# Mutating a minibinder against a stress-response A/B barrel protein

The target is a stress-response A/B barrel domain-containing protein, or possibly one domain of it. The binding site is a mostly helical patch, edged by loops and a short stretch of strand.

Target sequence: MIRHLGGFKFKDETTPEQIRYCFSELRAMVGQLPGLLKIEHGPHKSDEGLDEGLEHVFCMTFDSFESRDAYLPHPIHMERVELFGLYLERAIVLDFEPTPECTAAL

Starting minibinder, 87 residues: GKRKLTPIERMIPKIAIINSGIYIVKRVEDERERRRGERLLEGAKRGDEEAYRELAELLLKFLEKNPDVAEYLGEQKVRYLERFLSQ

Predicted complex (target, then binder):
Amino acid sequence: MIRHLGGFKFKDETTPEQIRYCFSELRAMVGQLPGLLKIEHGPHKSDEGLDEGLEHVFCMTFDSFESRDAYLPHPIHMERVELFGLYLERAIVLDFEPTPECTAAL
Amino acid sequence: GKRKLTPIERMIPKIAIINSGIYIVKRVEDERERRRGERLLEGAKRGDEEAYRELAELLLKFLEKNPDVAEYLGEQKVRYLERFLSQ
């Protein structure tokens, strides 16, 4: 499975209501895009000061790189890019596939 | 005056070009053109302005030949590509 994850910094003038609306629209993509299995998000809670000023975190789970690639240009996703674009100051996005070789678990 | 675009808003046309490229370039049947598309995509990711323009041209040409993909991406995307190239 693919993890599509990242962080956001919203503009200082962006309100909590606007942020909630942005993430409600993000969550609404589940069920509209084949292979998008899950969306998780929340305020950043690290205390180490290694956050580059990012304030919110998200993680999307896709069943394959093909599903992730199809999502990127999809109008449903691009509508969210435009919506978040009104309010974001900065974004970082990182993708990876956890493999058994790269996994340790109990 | 006029409302200033956010940094992300200013990038939206280029985001659209890269996202469409990731989807389209692997679907290009001609091997030489596909390899050229791959090089252009990598150049665009590094911020090469000429690579962005050449990639947008490749993508628009592909969409003209592949209307099912154009329908998938939506009319707005095709118009974005056309406007980007006209400027």

The site runs from target Glu66 to Ala91 and also takes in Lys11. The binder lays its first helix along it, with further contacts from the preceding loop and from helices 4 and 5. All structures and binding effects here come from computation, not experiment.

Each variant mutates the binder and is compared with the baseline, the best design up to that point.

## p.Lys26Tyr/p.Gln76Asn

Lys26, in helix 1, forms a salt bridge with target Asp69, while Gln76, in helix 5, hydrogen-bonds to target Glu82. Replacing them is predicted to weaken binding. Neither new residue keeps a steady contact. Tyrosine lacks the positive charge and asparagine has a shorter reach, so either could contribute.

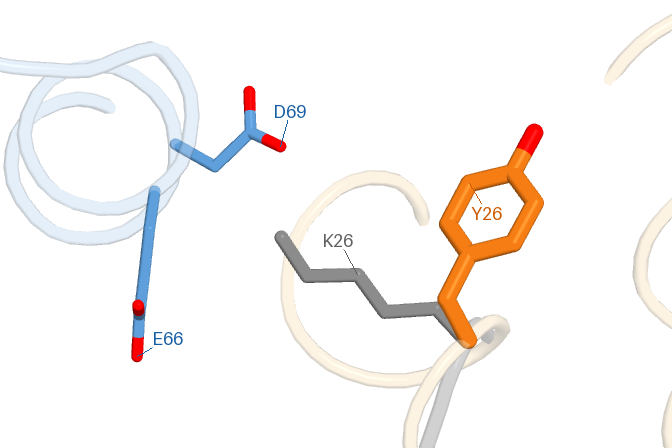
p.Lys26Tyr near target Glu66 and Asp69, with the old side chain in gray, the new in orange and target residues in blue. Each close-up shows one of several predicted models, with close polar atoms joined by dashes; the text counts only contacts that most of the models share.

## p.Arg3Ala/p.Ile8Lys

Arg3, in the opening loop, only grazes target Leu86, whereas Ile8, in helix 1, rests on target Gly85 and Leu88. This pair is predicted to impair binding severely. No reliable bound arrangement emerges. A charge on that nonpolar patch is a plausible cause, though the mutations cannot be separated.

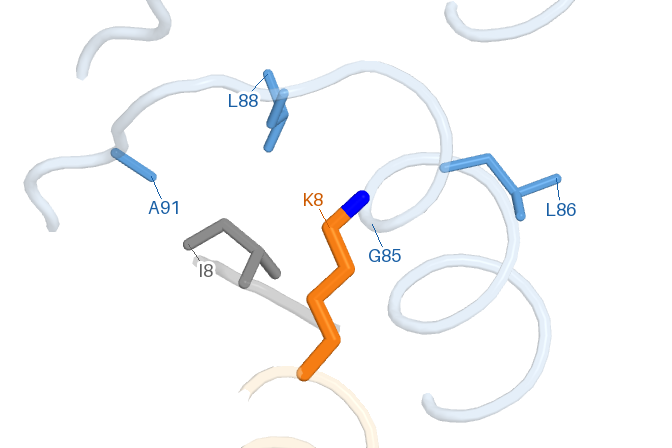
p.Ile8Lys, overlaid on the baseline pose, near target Gly85, Leu86, Leu88 and Ala91.

## p.Leu73Gln/p.Gly74Lys

Leu73, in helix 4, sits against target Pro73, and the loop residue Gly74 brushes target Pro75. The variant is predicted to be harmful. Gln73 still meets the proline, but Lys74 finds no lasting partner, and binder residues 76 and 77 lose their hydrogen bonds to the target. Replacing a flexible glycine may disturb the helix that follows.

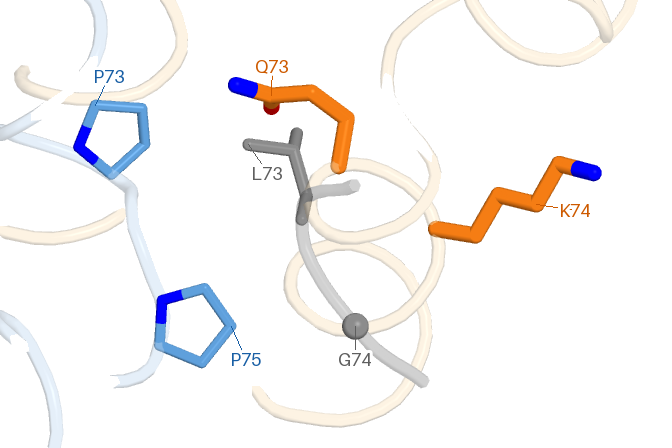
p.Leu73Gln/p.Gly74Lys beside target Pro73 and Pro75.

## p.Pro7Glu/p.Ile8Asn

Pro7, in helix 1, has no steady target contact, while its neighbor Ile8 covers target Gly85 and Leu88. Together the mutations are predicted to weaken binding. Glu7 stays unengaged, and Asn8 hardly reaches Gly85. A small polar side chain probably covers this patch poorly.

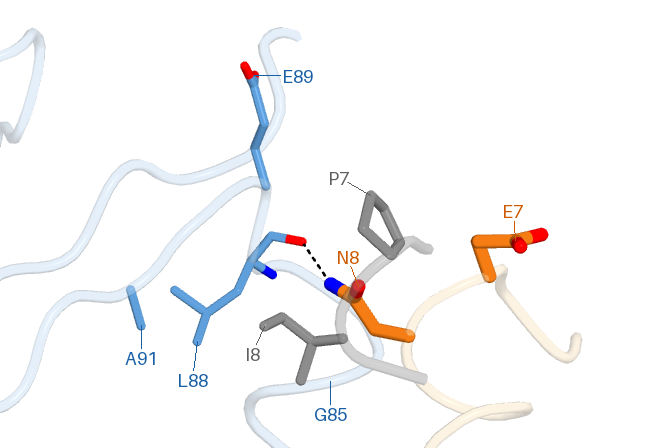
p.Pro7Glu/p.Ile8Asn near target Gly85, Leu88, Glu89 and Ala91.

## p.Glu9Arg/p.Ile12Lys

In helix 1, Glu9 lies against target Gly85 and Leu86, and Ile12 against target Glu82. Making both positive is predicted to weaken binding sharply. The binder shifts, Arg9 disengages, Lys12 scarcely touches Glu82, and binder Thr6 and Ile8 lose contacts too. Close packing may matter more here than an opposite charge near Glu82.

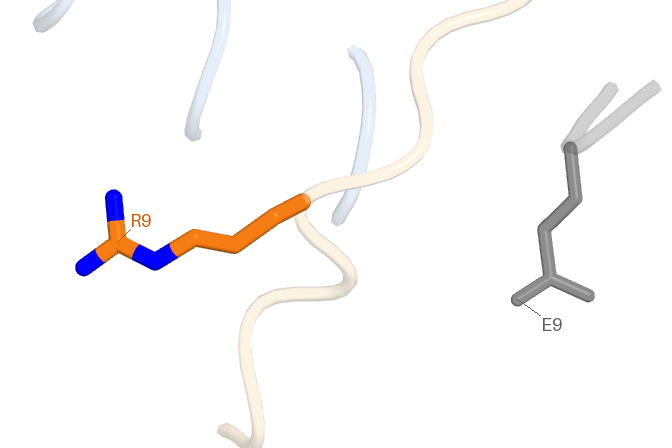
p.Glu9Arg, with the old binder overlaid on the new pose and no target residue close enough to draw.

## p.Arg3Leu/p.Leu73Phe

Arg3 skims target Leu86, and Leu73 leans on target Pro73. These substitutions are predicted to be very harmful. Phe73 keeps the proline contact, but Leu3 has no steady partner, and binder Thr6 and Glu9 come away from Leu86. Those modest changes do not readily explain so large a drop.

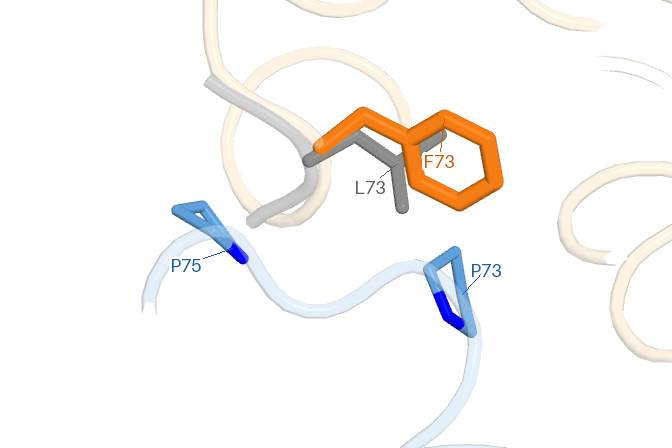
p.Leu73Phe beside target Pro73 and Pro75.

## p.Gln76Lys/p.Tyr80Arg

Gln76 and Tyr80, a turn apart in helix 5, both hydrogen-bond to target Glu82. The change is predicted to strengthen binding, and this variant becomes the baseline. Arg80 forms a salt bridge with Glu82, while Lys76 makes only glancing contact. The charge pair is the likely source of the gain, although neither mutation is tested alone.

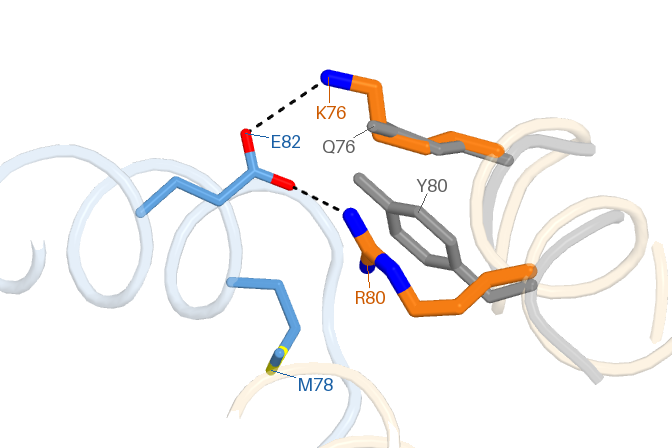
p.Gln76Lys/p.Tyr80Arg near target Met78 and Glu82.

## p.Ile8His/p.Ile15Phe

Ile8 covers target Gly85 and Leu88, and Ile15, further along helix 1, touches target Val81. Introducing rings at both is predicted to impair binding greatly. His8 retains only Leu88, Phe15 loses Val81, and binder Thr6, Glu9 and Ile12 also give up contacts, although Glu9 gains a salt bridge with target Lys11. One or both rings may keep the helix from seating closely.

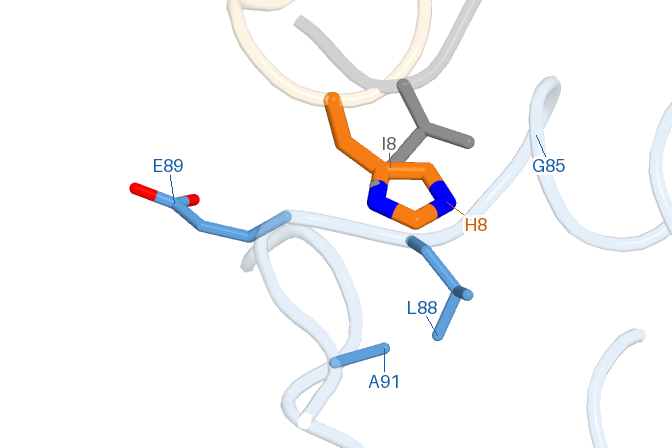
p.Ile8His near target Gly85, Leu88, Glu89 and Ala91.

## p.Ile8Leu/p.Lys76Tyr

Ile8 sits on target Gly85 and Leu88, while Lys76 just reaches target Glu82. The pair is predicted to weaken binding substantially. Yet Leu8 keeps the same partners, and Tyr76 touches target Met78 and hydrogen-bonds to Glu82. Binder Ile15 loses target Val81, but the contacts leave the size of the decline unexplained.

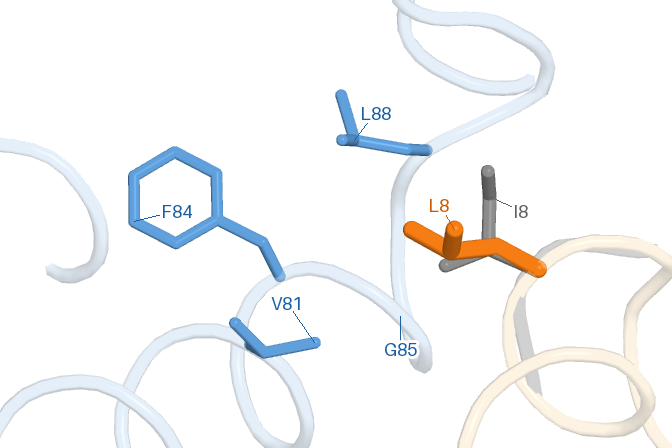
p.Ile8Leu near target Val81, Phe84, Gly85 and Leu88.

## p.Ala16Phe/p.Ile22Arg

In helix 1, Ala16 makes slight contact with target Met78, and Ile22 nestles against target Asp69 and Leu72. Enlarging both is predicted to be harmful. Phe16 does settle on Met78, but Arg22 gives up Leu72 and approaches target Arg68. Repulsion and lost nonpolar contact probably outweigh anything the ring adds.

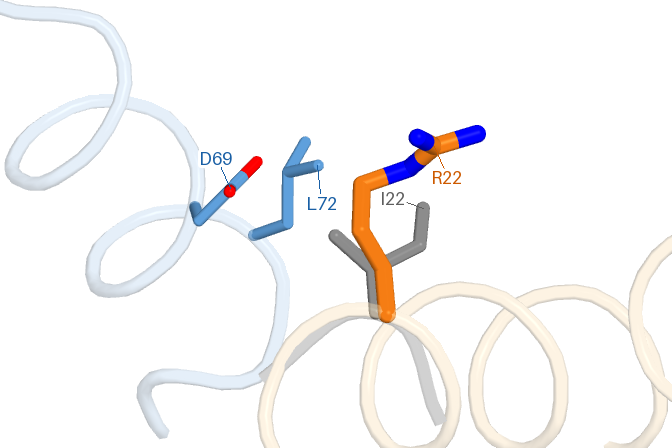
p.Ile22Arg beside target Asp69 and Leu72.

## p.Tyr23Thr/p.Tyr72Gln

Tyr23, in helix 1, lies on target Ala70 and Pro73. Tyr72, in helix 4, hydrogen-bonds to the backbone of Ala70 and touches target His74. Replacing both tyrosines is predicted to impair binding drastically. The binder has no dependable placement, suggesting that at least one ring helps anchor it.

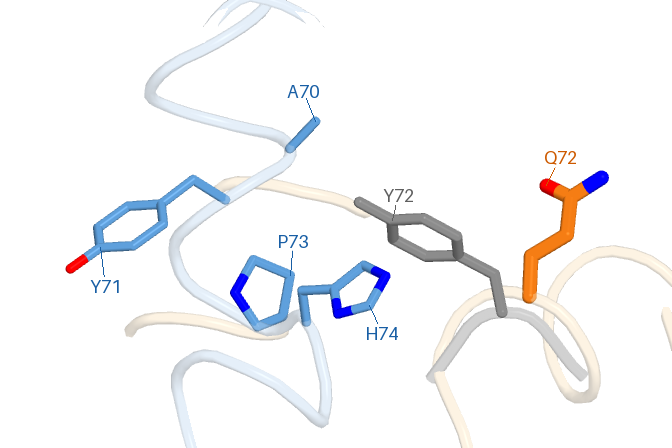
p.Tyr72Gln, overlaid on the baseline pose, near target Ala70, Tyr71, Pro73 and His74.

## p.Thr6Phe/p.Ile8Asn

The loop residue Thr6 hydrogen-bonds to the backbone of target Gly85 and touches Leu86, while Ile8 covers Gly85 and Leu88. This combination is predicted to be highly harmful. Phe6 spreads over target Gly85, Leu88, Arg90 and Ala91, but the hydrogen bond disappears, Asn8 disengages, and binder Glu9 loses its packing. The ring may be displacing the start of helix 1.

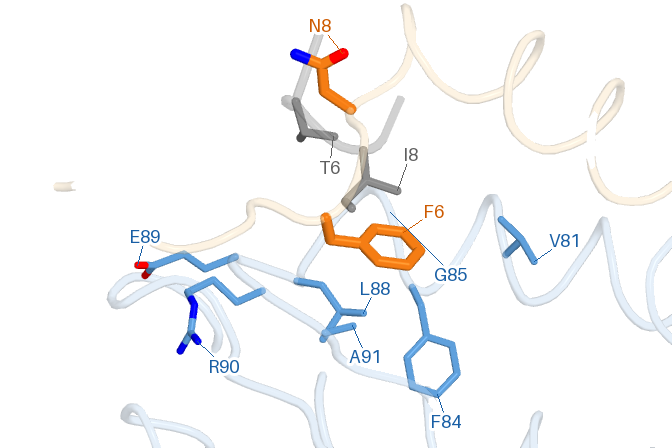
p.Thr6Phe/p.Ile8Asn, with the old binder overlaid on the new pose, near target Val81, Phe84, Gly85 and Leu88 through Ala91.

## p.Lys26Phe/p.Leu73Lys

In the current baseline, Lys26 forms salt bridges with target Glu66 and Asp69, and Leu73 touches target Pro73. Mutating them is predicted to weaken binding severely. No trustworthy complex results. Both changes look mismatched, with a nonpolar ring facing acids and a charge facing proline.

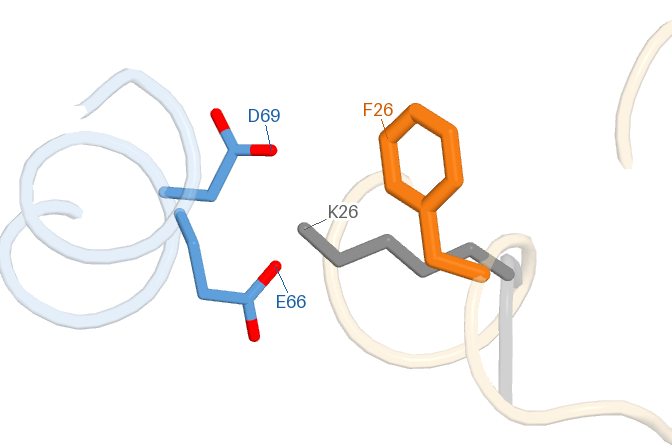
p.Lys26Phe, overlaid on the baseline pose, near target Glu66 and Asp69.

## p.Ile8Tyr/p.Lys77Met

Ile8 rests on target Gly85 and Leu88, and Lys77, in helix 5, hydrogen-bonds to the backbone of target Pro73. The variant is predicted to improve binding and becomes the baseline. Tyr8 keeps the old contacts, extends to target Ala91 and forms a backbone-to-backbone hydrogen bond with Glu89. Met77 lies against target Pro73 and Met78, and binder Arg80 now touches Met78 too. Broader nonpolar coverage may explain the gain, but either mutation could be responsible.

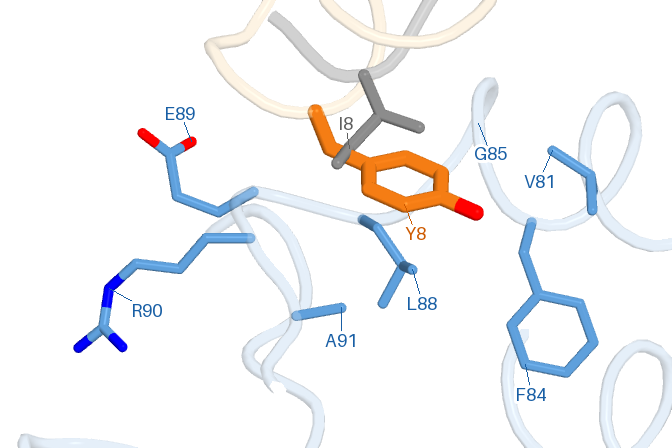
p.Ile8Tyr near target Val81, Phe84, Gly85 and Leu88 through Ala91.

## p.Leu73Asn/p.Met77Arg

Leu73 and Met77 both contact target Pro73, and Met77 also reaches target Met78. Making them polar is predicted to impair binding heavily. Asn73 merely brushes target His74 and Pro75, Arg77 loses Met78, and binder Tyr72 loses its hydrogen bond to target Ala70. This part of the site appears to prefer a nonpolar cover.

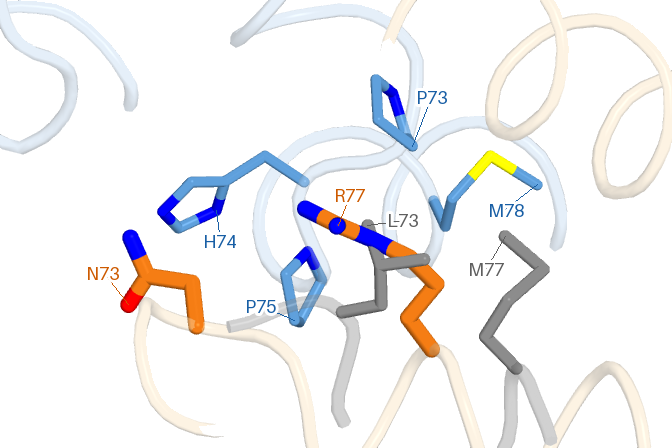
p.Leu73Asn/p.Met77Arg near target Pro73, His74, Pro75 and Met78.

## p.Ile22Trp/p.Leu73Gln

Ile22 fits against target Asp69 and Leu72, and Leu73 against target Pro73. The substitutions are predicted to weaken binding greatly. Gln73 stays on the proline, but Trp22 has no steady contact, and binder Ile12 and Met77 lose packing. Tryptophan may be too bulky for the place isoleucine fills.

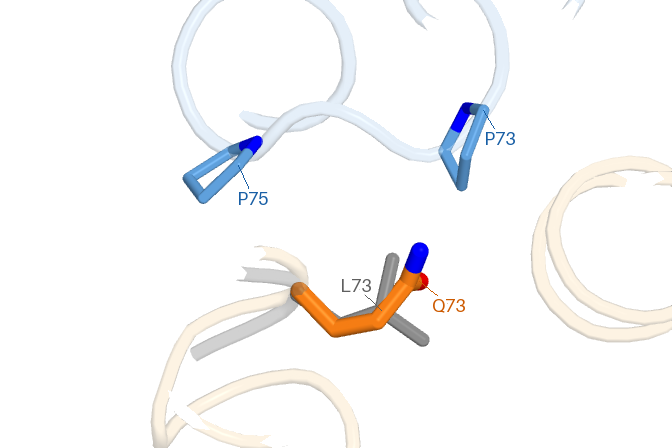
p.Leu73Gln beside target Pro73 and Pro75.

## p.Met11Arg/p.Arg27Lys

Met11 and Arg27 lie in helix 1, and neither has a steady target contact. Changing them is predicted to leave binding about the same, so the baseline stays. The replacements are also unengaged, which probably explains the indifference.

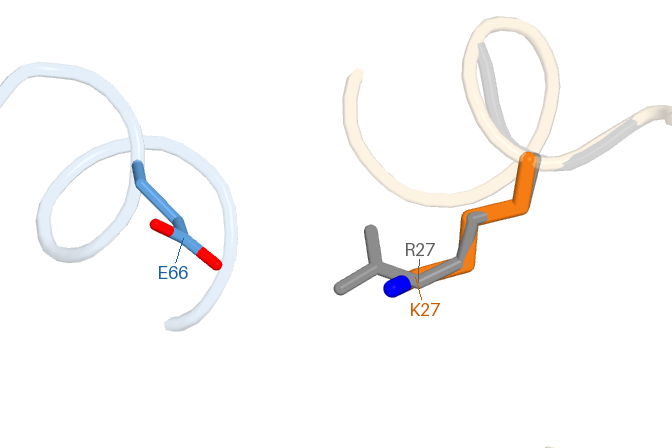
p.Arg27Lys near target Glu66.

## The resulting design

The best design carries p.Ile8Tyr/p.Gln76Lys/p.Lys77Met/p.Tyr80Arg. It is predicted to bind far better than the starting design, with a confidently modelled interface.

Final sequence: GKRKLTPYERMIPKIAIINSGIYIVKRVEDERERRRGERLLEGAKRGDEEAYRELAELLLKFLEKNPDVAEYLGEKMVRRLERFLSQ

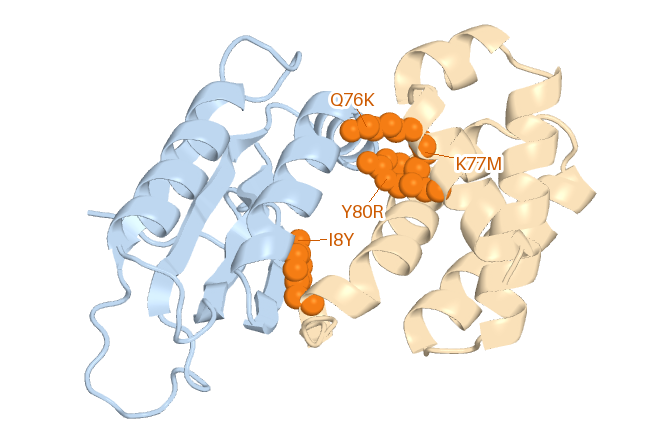
The final complex, with the target in pale blue, the binder in pale orange and side chains that differ from the start as orange spheres.

## What this target wants from a binder

Because the mutations come in pairs, preferences at single positions are inferences. The predictions favor a largely nonpolar center around target Leu72, Pro73 and Met78, covered by binder Ile22, Tyr23, Leu73 and Met77. Binder Asn19 and Tyr72 add hydrogen bonds to the target backbone, though Asn19 is never varied.

On either side, the predictions favor positive charges facing target acids: Lys26 at Asp69 and Arg80 at Glu82. Near the start of helix 1, they favor Tyr8 across target Gly85, Leu88 and Ala91. Alongside it, Thr6 hydrogen-bonds to the target backbone, Glu9 pairs with target Lys11, and Ile12 rests on target Val81 and Glu82.

The predictions argue against aromatic rings at binder position 26, arginine or tryptophan at 22, making 9 and 12 both positive, and removing the tyrosines at 23 and 72 together. Every variant that replaces Leu73 fares worse, as does every one with lysine, asparagine, histidine or leucine at position 8. Even a conservative swap, or a new contact, can accompany weaker predicted binding.